Mutating a nanobody against a DUF6894 protein

The target was a DUF6894 domain-containing protein from Rubellimicrobium rubrum.

Target sequence: MPRYFFNIEDDRHLSDQVGVVLPDLEAARVTAVATSGAIIKDHAKRFWPDPNWKMRVTDEQGSIVCDLSFTGTVGAS

Starting nanobody, numbered sequentially along the chain: QVQLQESGGGLVQAGGSLRLSCAGSGRTDSILYTAWFRQAPGKEREFVSSIFFIVGLLVYRDSVKGRFTIARDNAANAVYLQMNSLKPEDTAVYYCAARDFLDFQIYWGQGTQVTVSS

Folding the sequences together gives this model.
């Protein structure tokens, strides 16, 4: 059963040393999208000081399964 | 700070059933998934099953598919592993684990012994 590593690049830079057992690449990508949404929702008030949030999912060989990014800009007033 | 406590282990004859419970306490609202692992004496800890709360994904080790069922009870803040058609090779200490992606921590229970006699 393959294992995937969910690495988060925000102000804390969180590296996944344990990994998550998921059945295939599709499950890993869906889980990545859902997980990123939950994290961003929970951290909404902390987003604007550094409006760049990234997640990189890799397999056991270190190959990139997906890269996700969430960015924002503010308008001039 | 999440604490996990397993229960429901015991001695059972081959072909029998047990239901394990993983009860969570503390800050549990940011837990994204709960998983069961098991470890037999002299062997490495191995993955058994997991449940991903947001996506509703259930994952099983191939050797337990069709025999084990993982489920969540939100009201009780607990995850259950229903183990049917038990075999002697299922004998192990079973651990639950939960993952919090907000602080990137994995939390482990103390374990519960499952013994399946032939």
């Amino acid at each position: 059963m393959p294992r995937y590593f969910f690495n988060i690049e925000d102000d804390r830079h969180l590296s996944d040393q344990v990994g998550v057992v998921l059945p295939d690449l599709e499950a890993a990508r869906v889980t990545a999208v859902a997980t990123s949404g939950a994290i961003i929702k929970d951290h909404a008030k902390r987003f604007w000081p550094d409006p760049n949030w990234k997640m990189r999912v890799t397999d056991e060989q270190g190959s990139i399964v997906c890269d996700l990014s969430f960015t924002g800009t503010v308008g001039a007033s | 700070q999440v604490q996990l406590q397993e229960s429901g282990g015991g001695l059972v004859q081959a072909g029998g059933s047990l239901r394990l419970s993983c009860a969570g306490s503390g800050r549990t609202d940011s837990i994204l998934y709960t998983a069961w692992f098991r470890q037999a004496p002299g062997k490495e800890r191995e993955f058994v099953s997991s449940i991903f709360f947001i996506v509703g994904l259930l994952v099983y080790r191939d050797s337990v598919k069709g025999r084990f069922t993982i489920a969540r009870d939100n009201a009780a803040n607990a995850v259950y592993l229903q183990m049917n058609s038990l075999k002697p090779e299922d004998t192990a200490v079973y651990y639950c684990a939960a993952r919090d992606f907000l602080d990137f921590q994995i939390y482990w229970g103390q374990g519960t012994q499952v013994t399946v006699s032939s």

All structures and outcomes described here were computed rather than measured, and real binding may differ.

The first variant, R99E/F101M in CDR3, was predicted to be strongly deleterious, and the starting design remained the current lead. R99 had formed a salt bridge with target D16, and F101 had rested against target I39. The variant could not be placed reliably on the target. Repulsion between glutamate and D16 was a plausible cause, although the methionine may have contributed.

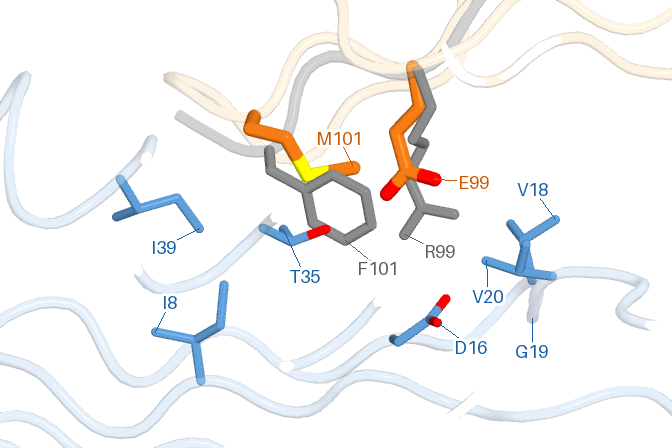
R99E/F101M is laid onto the earlier design's pose near target D16 and I39, with old side chains gray, new ones orange and target residues blue. Only one of the repeated predictions is pictured each time, with dashes for its possible hydrogen bonds; a bond that most other predictions lack is treated as absent in the text.

F101Y alone was predicted to be neutral and was not kept. Tyrosine preserved the contact with target I39 and also reached A38 and D42 on the same helix, but touching more of the target brought no evident advantage.

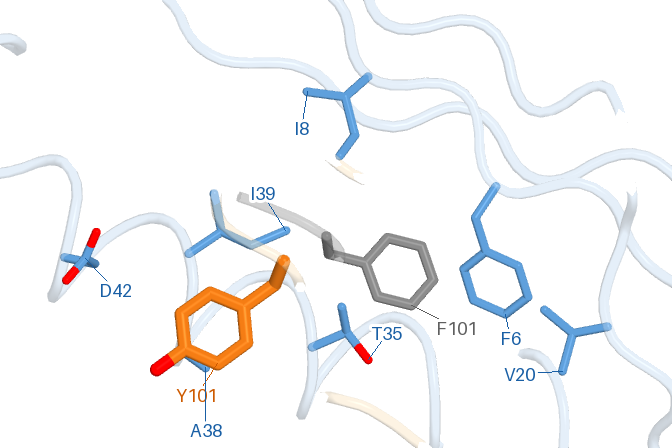
F101Y is shown beside target A38, I39 and D42.

With F52G/L57I in CDR2, the modelled interaction was essentially unchanged, and the current lead stood. Glycine gave up the ring's contacts with target V20, L22 and T31, while I57 settled against target L22, P23 and A27, a region the leucine had only grazed. Binder F47 and F104 also gained contacts with target M1 and I39, respectively. These gains may have offset the missing ring.

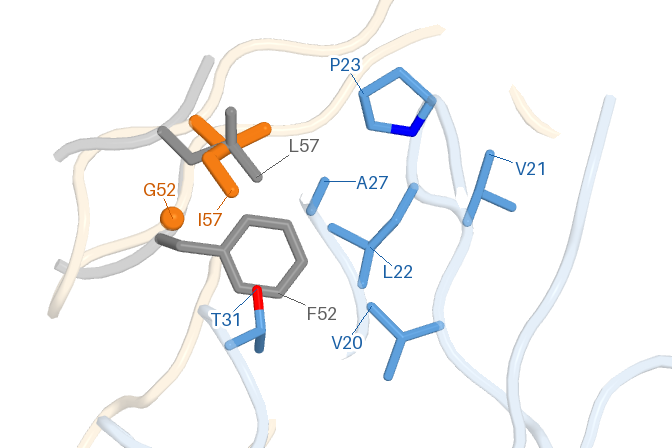
F52G/L57I is shown with target V20, L22, P23, A27 and T31.

I54L/I106L, in CDR2 and CDR3, made the modelled interaction stronger and became the current lead. L54 lay against target A34, as isoleucine had, whereas L106 drew back to a glancing contact with target V18. Leucine branches farther from the backbone and might have fitted the alanine-bearing helix better, but the contacts did not explain the gain, and neither mutation was tested alone.

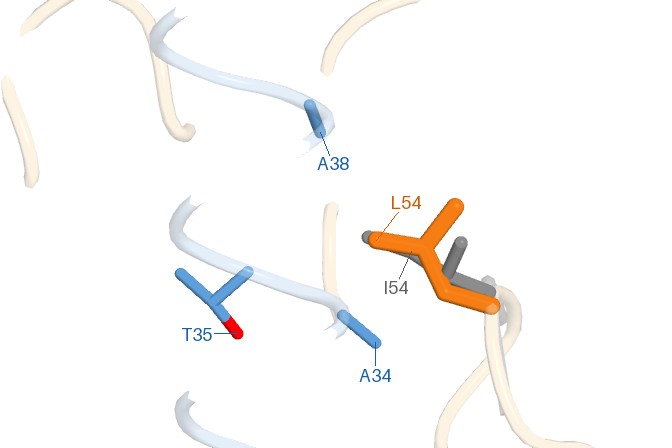
I54L is shown next to target A34, T35 and A38.

G56D in CDR2 was computed to be favorable and was carried forward. Neither glycine nor aspartate made a lasting contact with the target, so any explanation was indirect. Replacing a flexible glycine can restrict the shape of a loop, and the added charge may also have mattered.

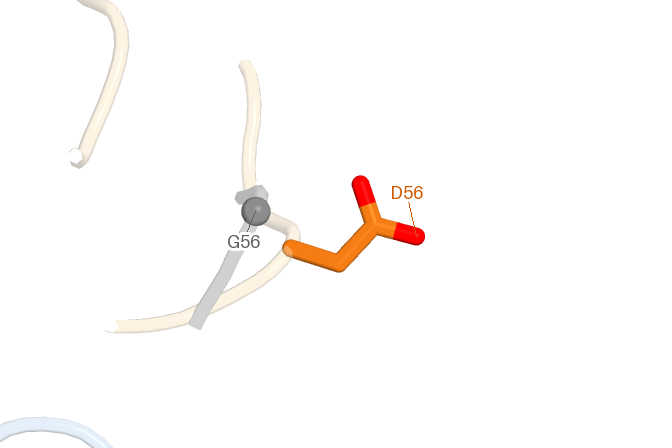
G56D is shown with no target residue close enough to be drawn.

The modelled interaction got weaker with F52L/D103T, in CDR2 and CDR3, and the pair was dropped. Leucine retained target L22 but no longer reached V20 or T31, and T103 lost the aspartate's faint contacts with target R12 and L14. Elsewhere, binder V55 gained target V30, while binder L54 lost a contact it had been making with target A38. Reduced coverage at position 52, without the new contacts from position 57 that had accompanied F52G, was one possible cause.

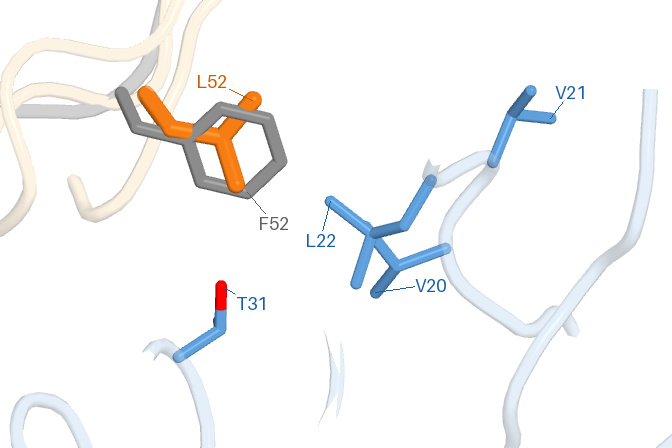
F52L is shown among target V20, V21, L22 and T31.

Y33M/V55F, in CDR1 and CDR2, was computed to be highly unfavorable and was discarded. Y33 had leaned on target V20, and V55 had skimmed target V30, T31 and A34. No dependable bound arrangement emerged for the variant. Either removing the ring at position 33 or crowding the helix with a new one at position 55 could have been responsible.

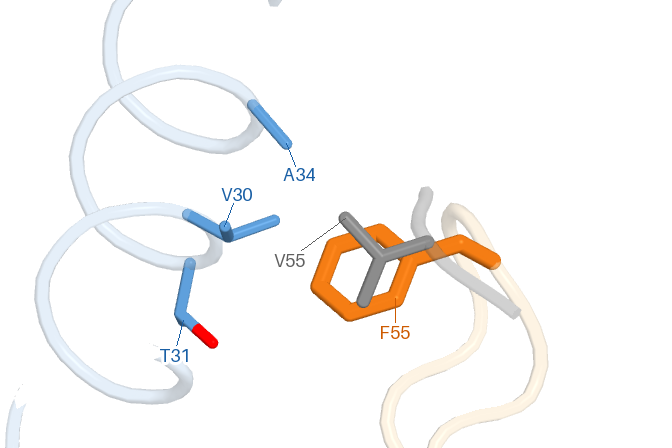
V55F is shown near target V30, T31 and A34.

The single CDR3 mutation R99L was predicted to be deleterious, so arginine stayed. The salt bridge to target D16 disappeared, leaving only a marginal contact between leucine and target V20. With no second mutation involved, this suggested that a hydrophobic side chain could not make up for the lost charge pair.

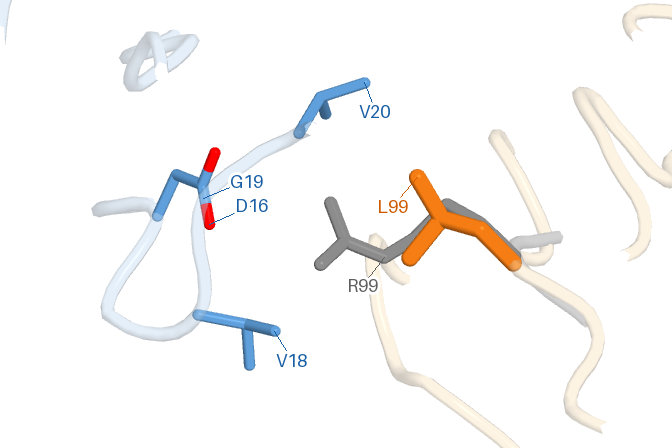
R99L is shown with target D16, V18, G19 and V20.

F101Y/D103T in CDR3 was predicted to be beneficial, and both mutations joined the current lead. F101 had by then been touching target A38, I39 and D42, of which Y101 kept only A38. T103 brushed target L14 but no longer R12. In CDR2, L54 gained target T35 and V55 gained target V30, while V59 lost target M1, so the nanobody may have shifted to sit better on the helix. F101Y had been neutral in the starting design and D103T had been part of a losing pair, so the benefit could have depended on their combination or on the surrounding sequence.

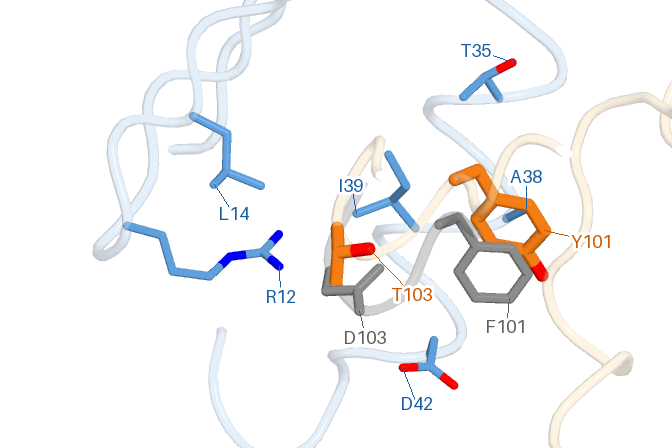
F101Y/D103T is shown with target R12, L14, A38, I39 and D42.

R99N/L102K, also in CDR3, weakened the modelled interaction and was not adopted. Asparagine lost both the salt bridge to target D16 and a hydrogen bond that R99 now made to the backbone of target G19. K102 preserved the leucine's backbone hydrogen bond to target R12 and its contact with target D42, adding a salt bridge to the latter. Binder F104 and L106 also picked up target D16 and V18, respectively. These additions apparently did not compensate for the arginine.

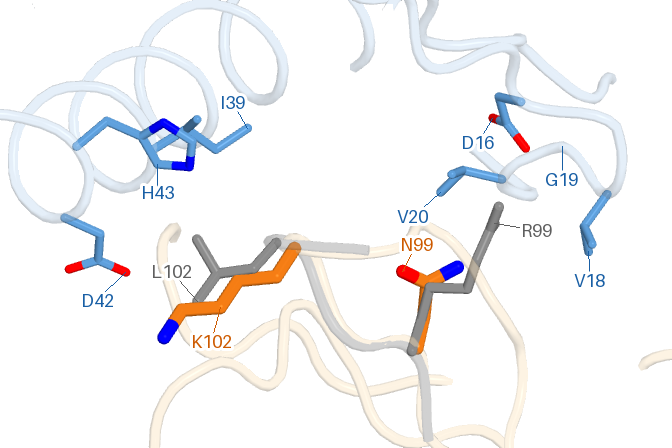
R99N/L102K is shown with target D16, G19, D42 and H43.

For V55T/R99P, in CDR2 and CDR3, the computed effect was very unfavorable, and the current lead was retained. The variant had no reliable pose from which to read contacts. Proline could not reproduce the arginine's bonds to target D16 and G19 and may have distorted CDR3, while threonine put a hydroxyl where valine had met the hydrophobic target V30. Their effects could not be separated.

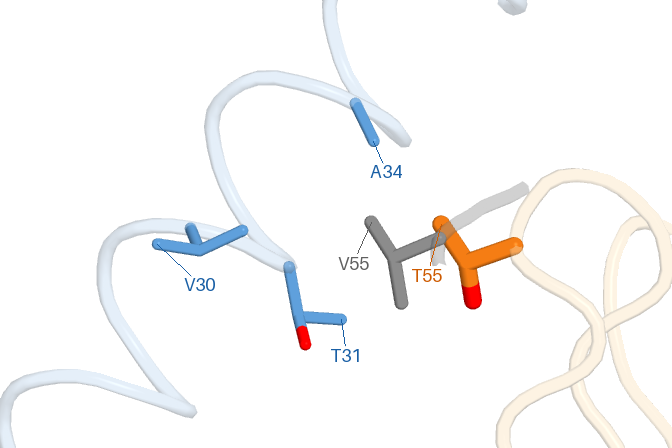
V55T is shown beside target V30, T31 and A34.

F104L in CDR3 left the modelled interaction about as strong as before and was not taken up. Phenylalanine had covered target strand residues F6 and I8. Leucine kept I8 and exchanged F6 for the target loop residues L14 and D16, while binder V59 regained target M1. The site seemed to accept either hydrophobic shape.

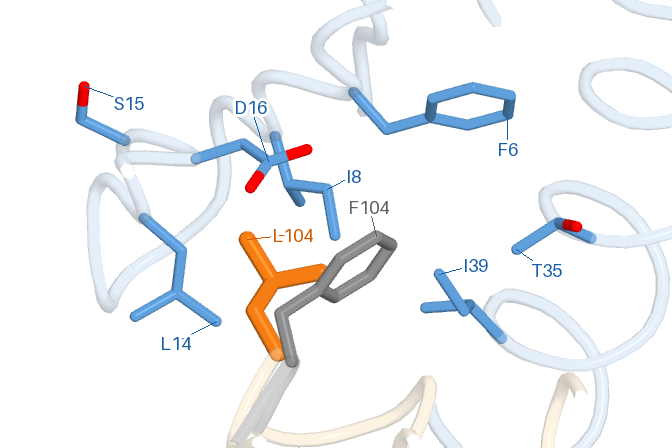
F104L is shown among target F6, I8, L14 and D16.

Nearby, L102I was predicted to be neutral, and leucine was retained. Both isomers made the backbone hydrogen bond to target R12 and lay against target D42. A bond through the backbone can survive a change of side chain, as this one also had with lysine.

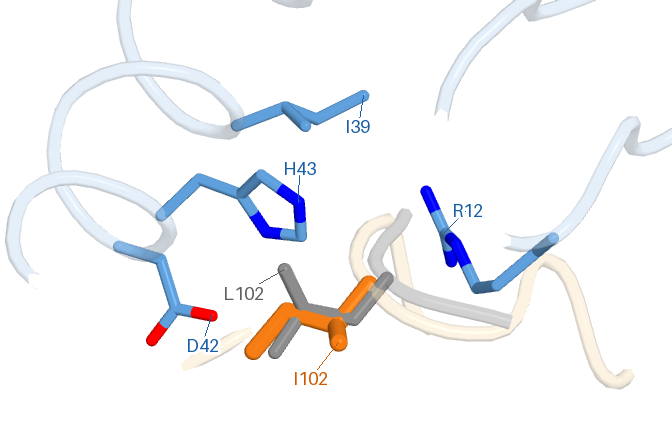
L102I is shown with target R12, D42 and H43.

Y101D in CDR3 was computed to be unfavorable and was rejected. Aspartate touched target I39 and D42 in addition to the tyrosine's partner A38, but it brought a negative charge close to that of D42. Binder L54 lost target T35 and A38, and R99 lost its hydrogen bond to target G19. Repulsion and these losses probably outweighed the gains, which included a backbone hydrogen bond from binder L102 to target H43.

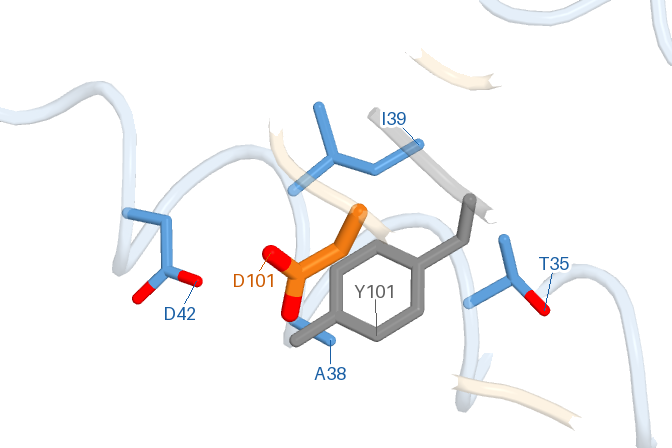
Y101D is shown next to target A38, I39 and D42.

The modelled interaction became much weaker with L54F in CDR2, so leucine stayed. L54 had spanned target A34, T35 and A38, whereas phenylalanine met only A38. The small side chains on this helix face offer a shallow surface, which the larger, rigid ring probably fitted poorly. New contacts from binder V59 to target M1 and binder F104 to target D16 did not rescue the variant.

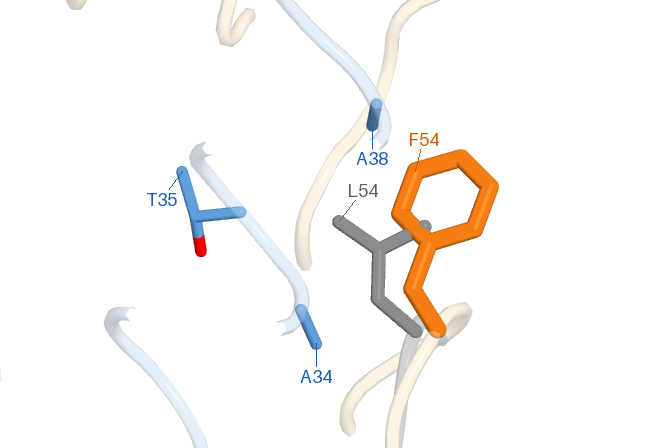
L54F is shown against target A34, T35 and A38.

F52L/R99Q, in CDR2 and CDR3, was predicted to be severely deleterious and was set aside. L52 held target L22 and T31 but lost V20. Glutamine only grazed target D16 and V18 to V20, forming neither of the arginine's bonds, and binder L102 lost its contact with target D42. Both positions had appeared in losing variants before, and their costs may have added up.

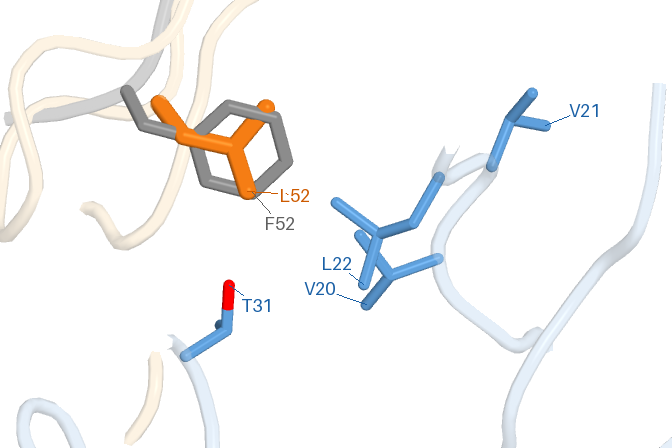
F52L is shown near target V20, L22 and T31.

L57N/R99K, in the same two loops, made the modelled interaction far weaker and did not replace the current lead. Asparagine, like leucine, only skimmed target L22, A27 and T31. Lysine kept the salt bridge to target D16 but lost the hydrogen bond to the G19 backbone, which binder Y33 took up. Binder L54, V59 and L102 lost target T35, P23 and D42, respectively. A positive charge may have been insufficient without arginine's reach and hydrogen bonding, although a polar asparagine beside a hydrophobic patch could also have done harm.

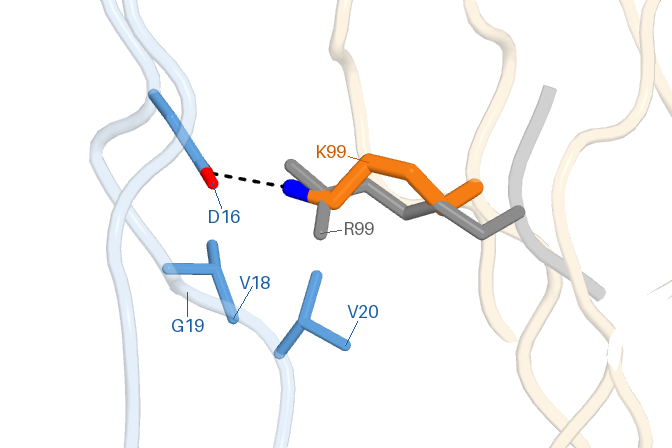
R99K is shown with target D16, V18, G19 and V20.

The best design overall carried I54L/G56D/F101Y/D103T/I106L. Its modelled interaction was much stronger than that of the starting nanobody, and its interface was predicted with confidence.

Final sequence: QVQLQESGGGLVQAGGSLRLSCAGSGRTDSILYTAWFRQAPGKEREFVSSIFFLVDLLVYRDSVKGRFTIARDNAANAVYLQMNSLKPEDTAVYYCAARDYLTFQLYWGQGTQVTVSS

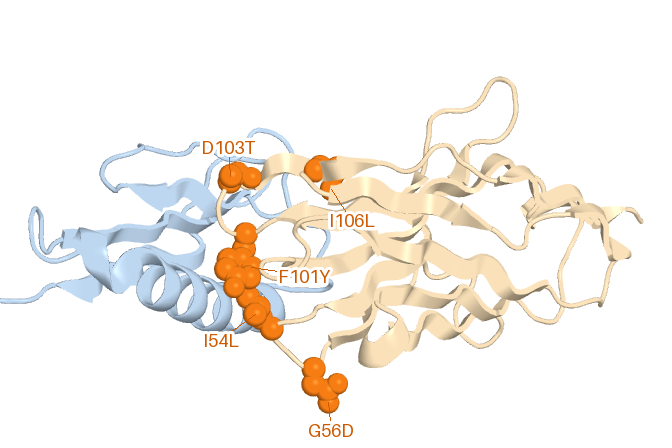
The final complex is shown with the target pale blue, the binder pale orange and the side chains that differ from the start as orange spheres.

Against this target, the predictions favored a largely hydrophobic interface with an arginine at binder position 99, pairing with target D16 and the G19 backbone. Every variant that replaced it fared worse, although only R99L did so in isolation. Along the target helix, they favored leucine at position 54 against A34, T35 and A38, with binder V55 on target V30 and an uncharged aromatic at position 101 on target A38. Binder Y33, framework F47, F52 and V59 covered the target loop from V20 to P23, though F52 could be given up for glycine when L57I accompanied it. Position 102 accepted leucine or isoleucine while keeping its backbone hydrogen bond to target R12, and position 104 accepted phenylalanine or leucine over target I8. Aspartate at position 56 helped without a steady contact, while T103 and L106 were supported only as members of pairs.

The predictions argued against replacing binder R99, enlarging position 54 to phenylalanine, or placing a negative charge at position 101 beside target D42. Y33M, F52L, V55F, V55T, L57N and L102K appeared only in losing pairs and called for caution, but their individual costs remained unknown.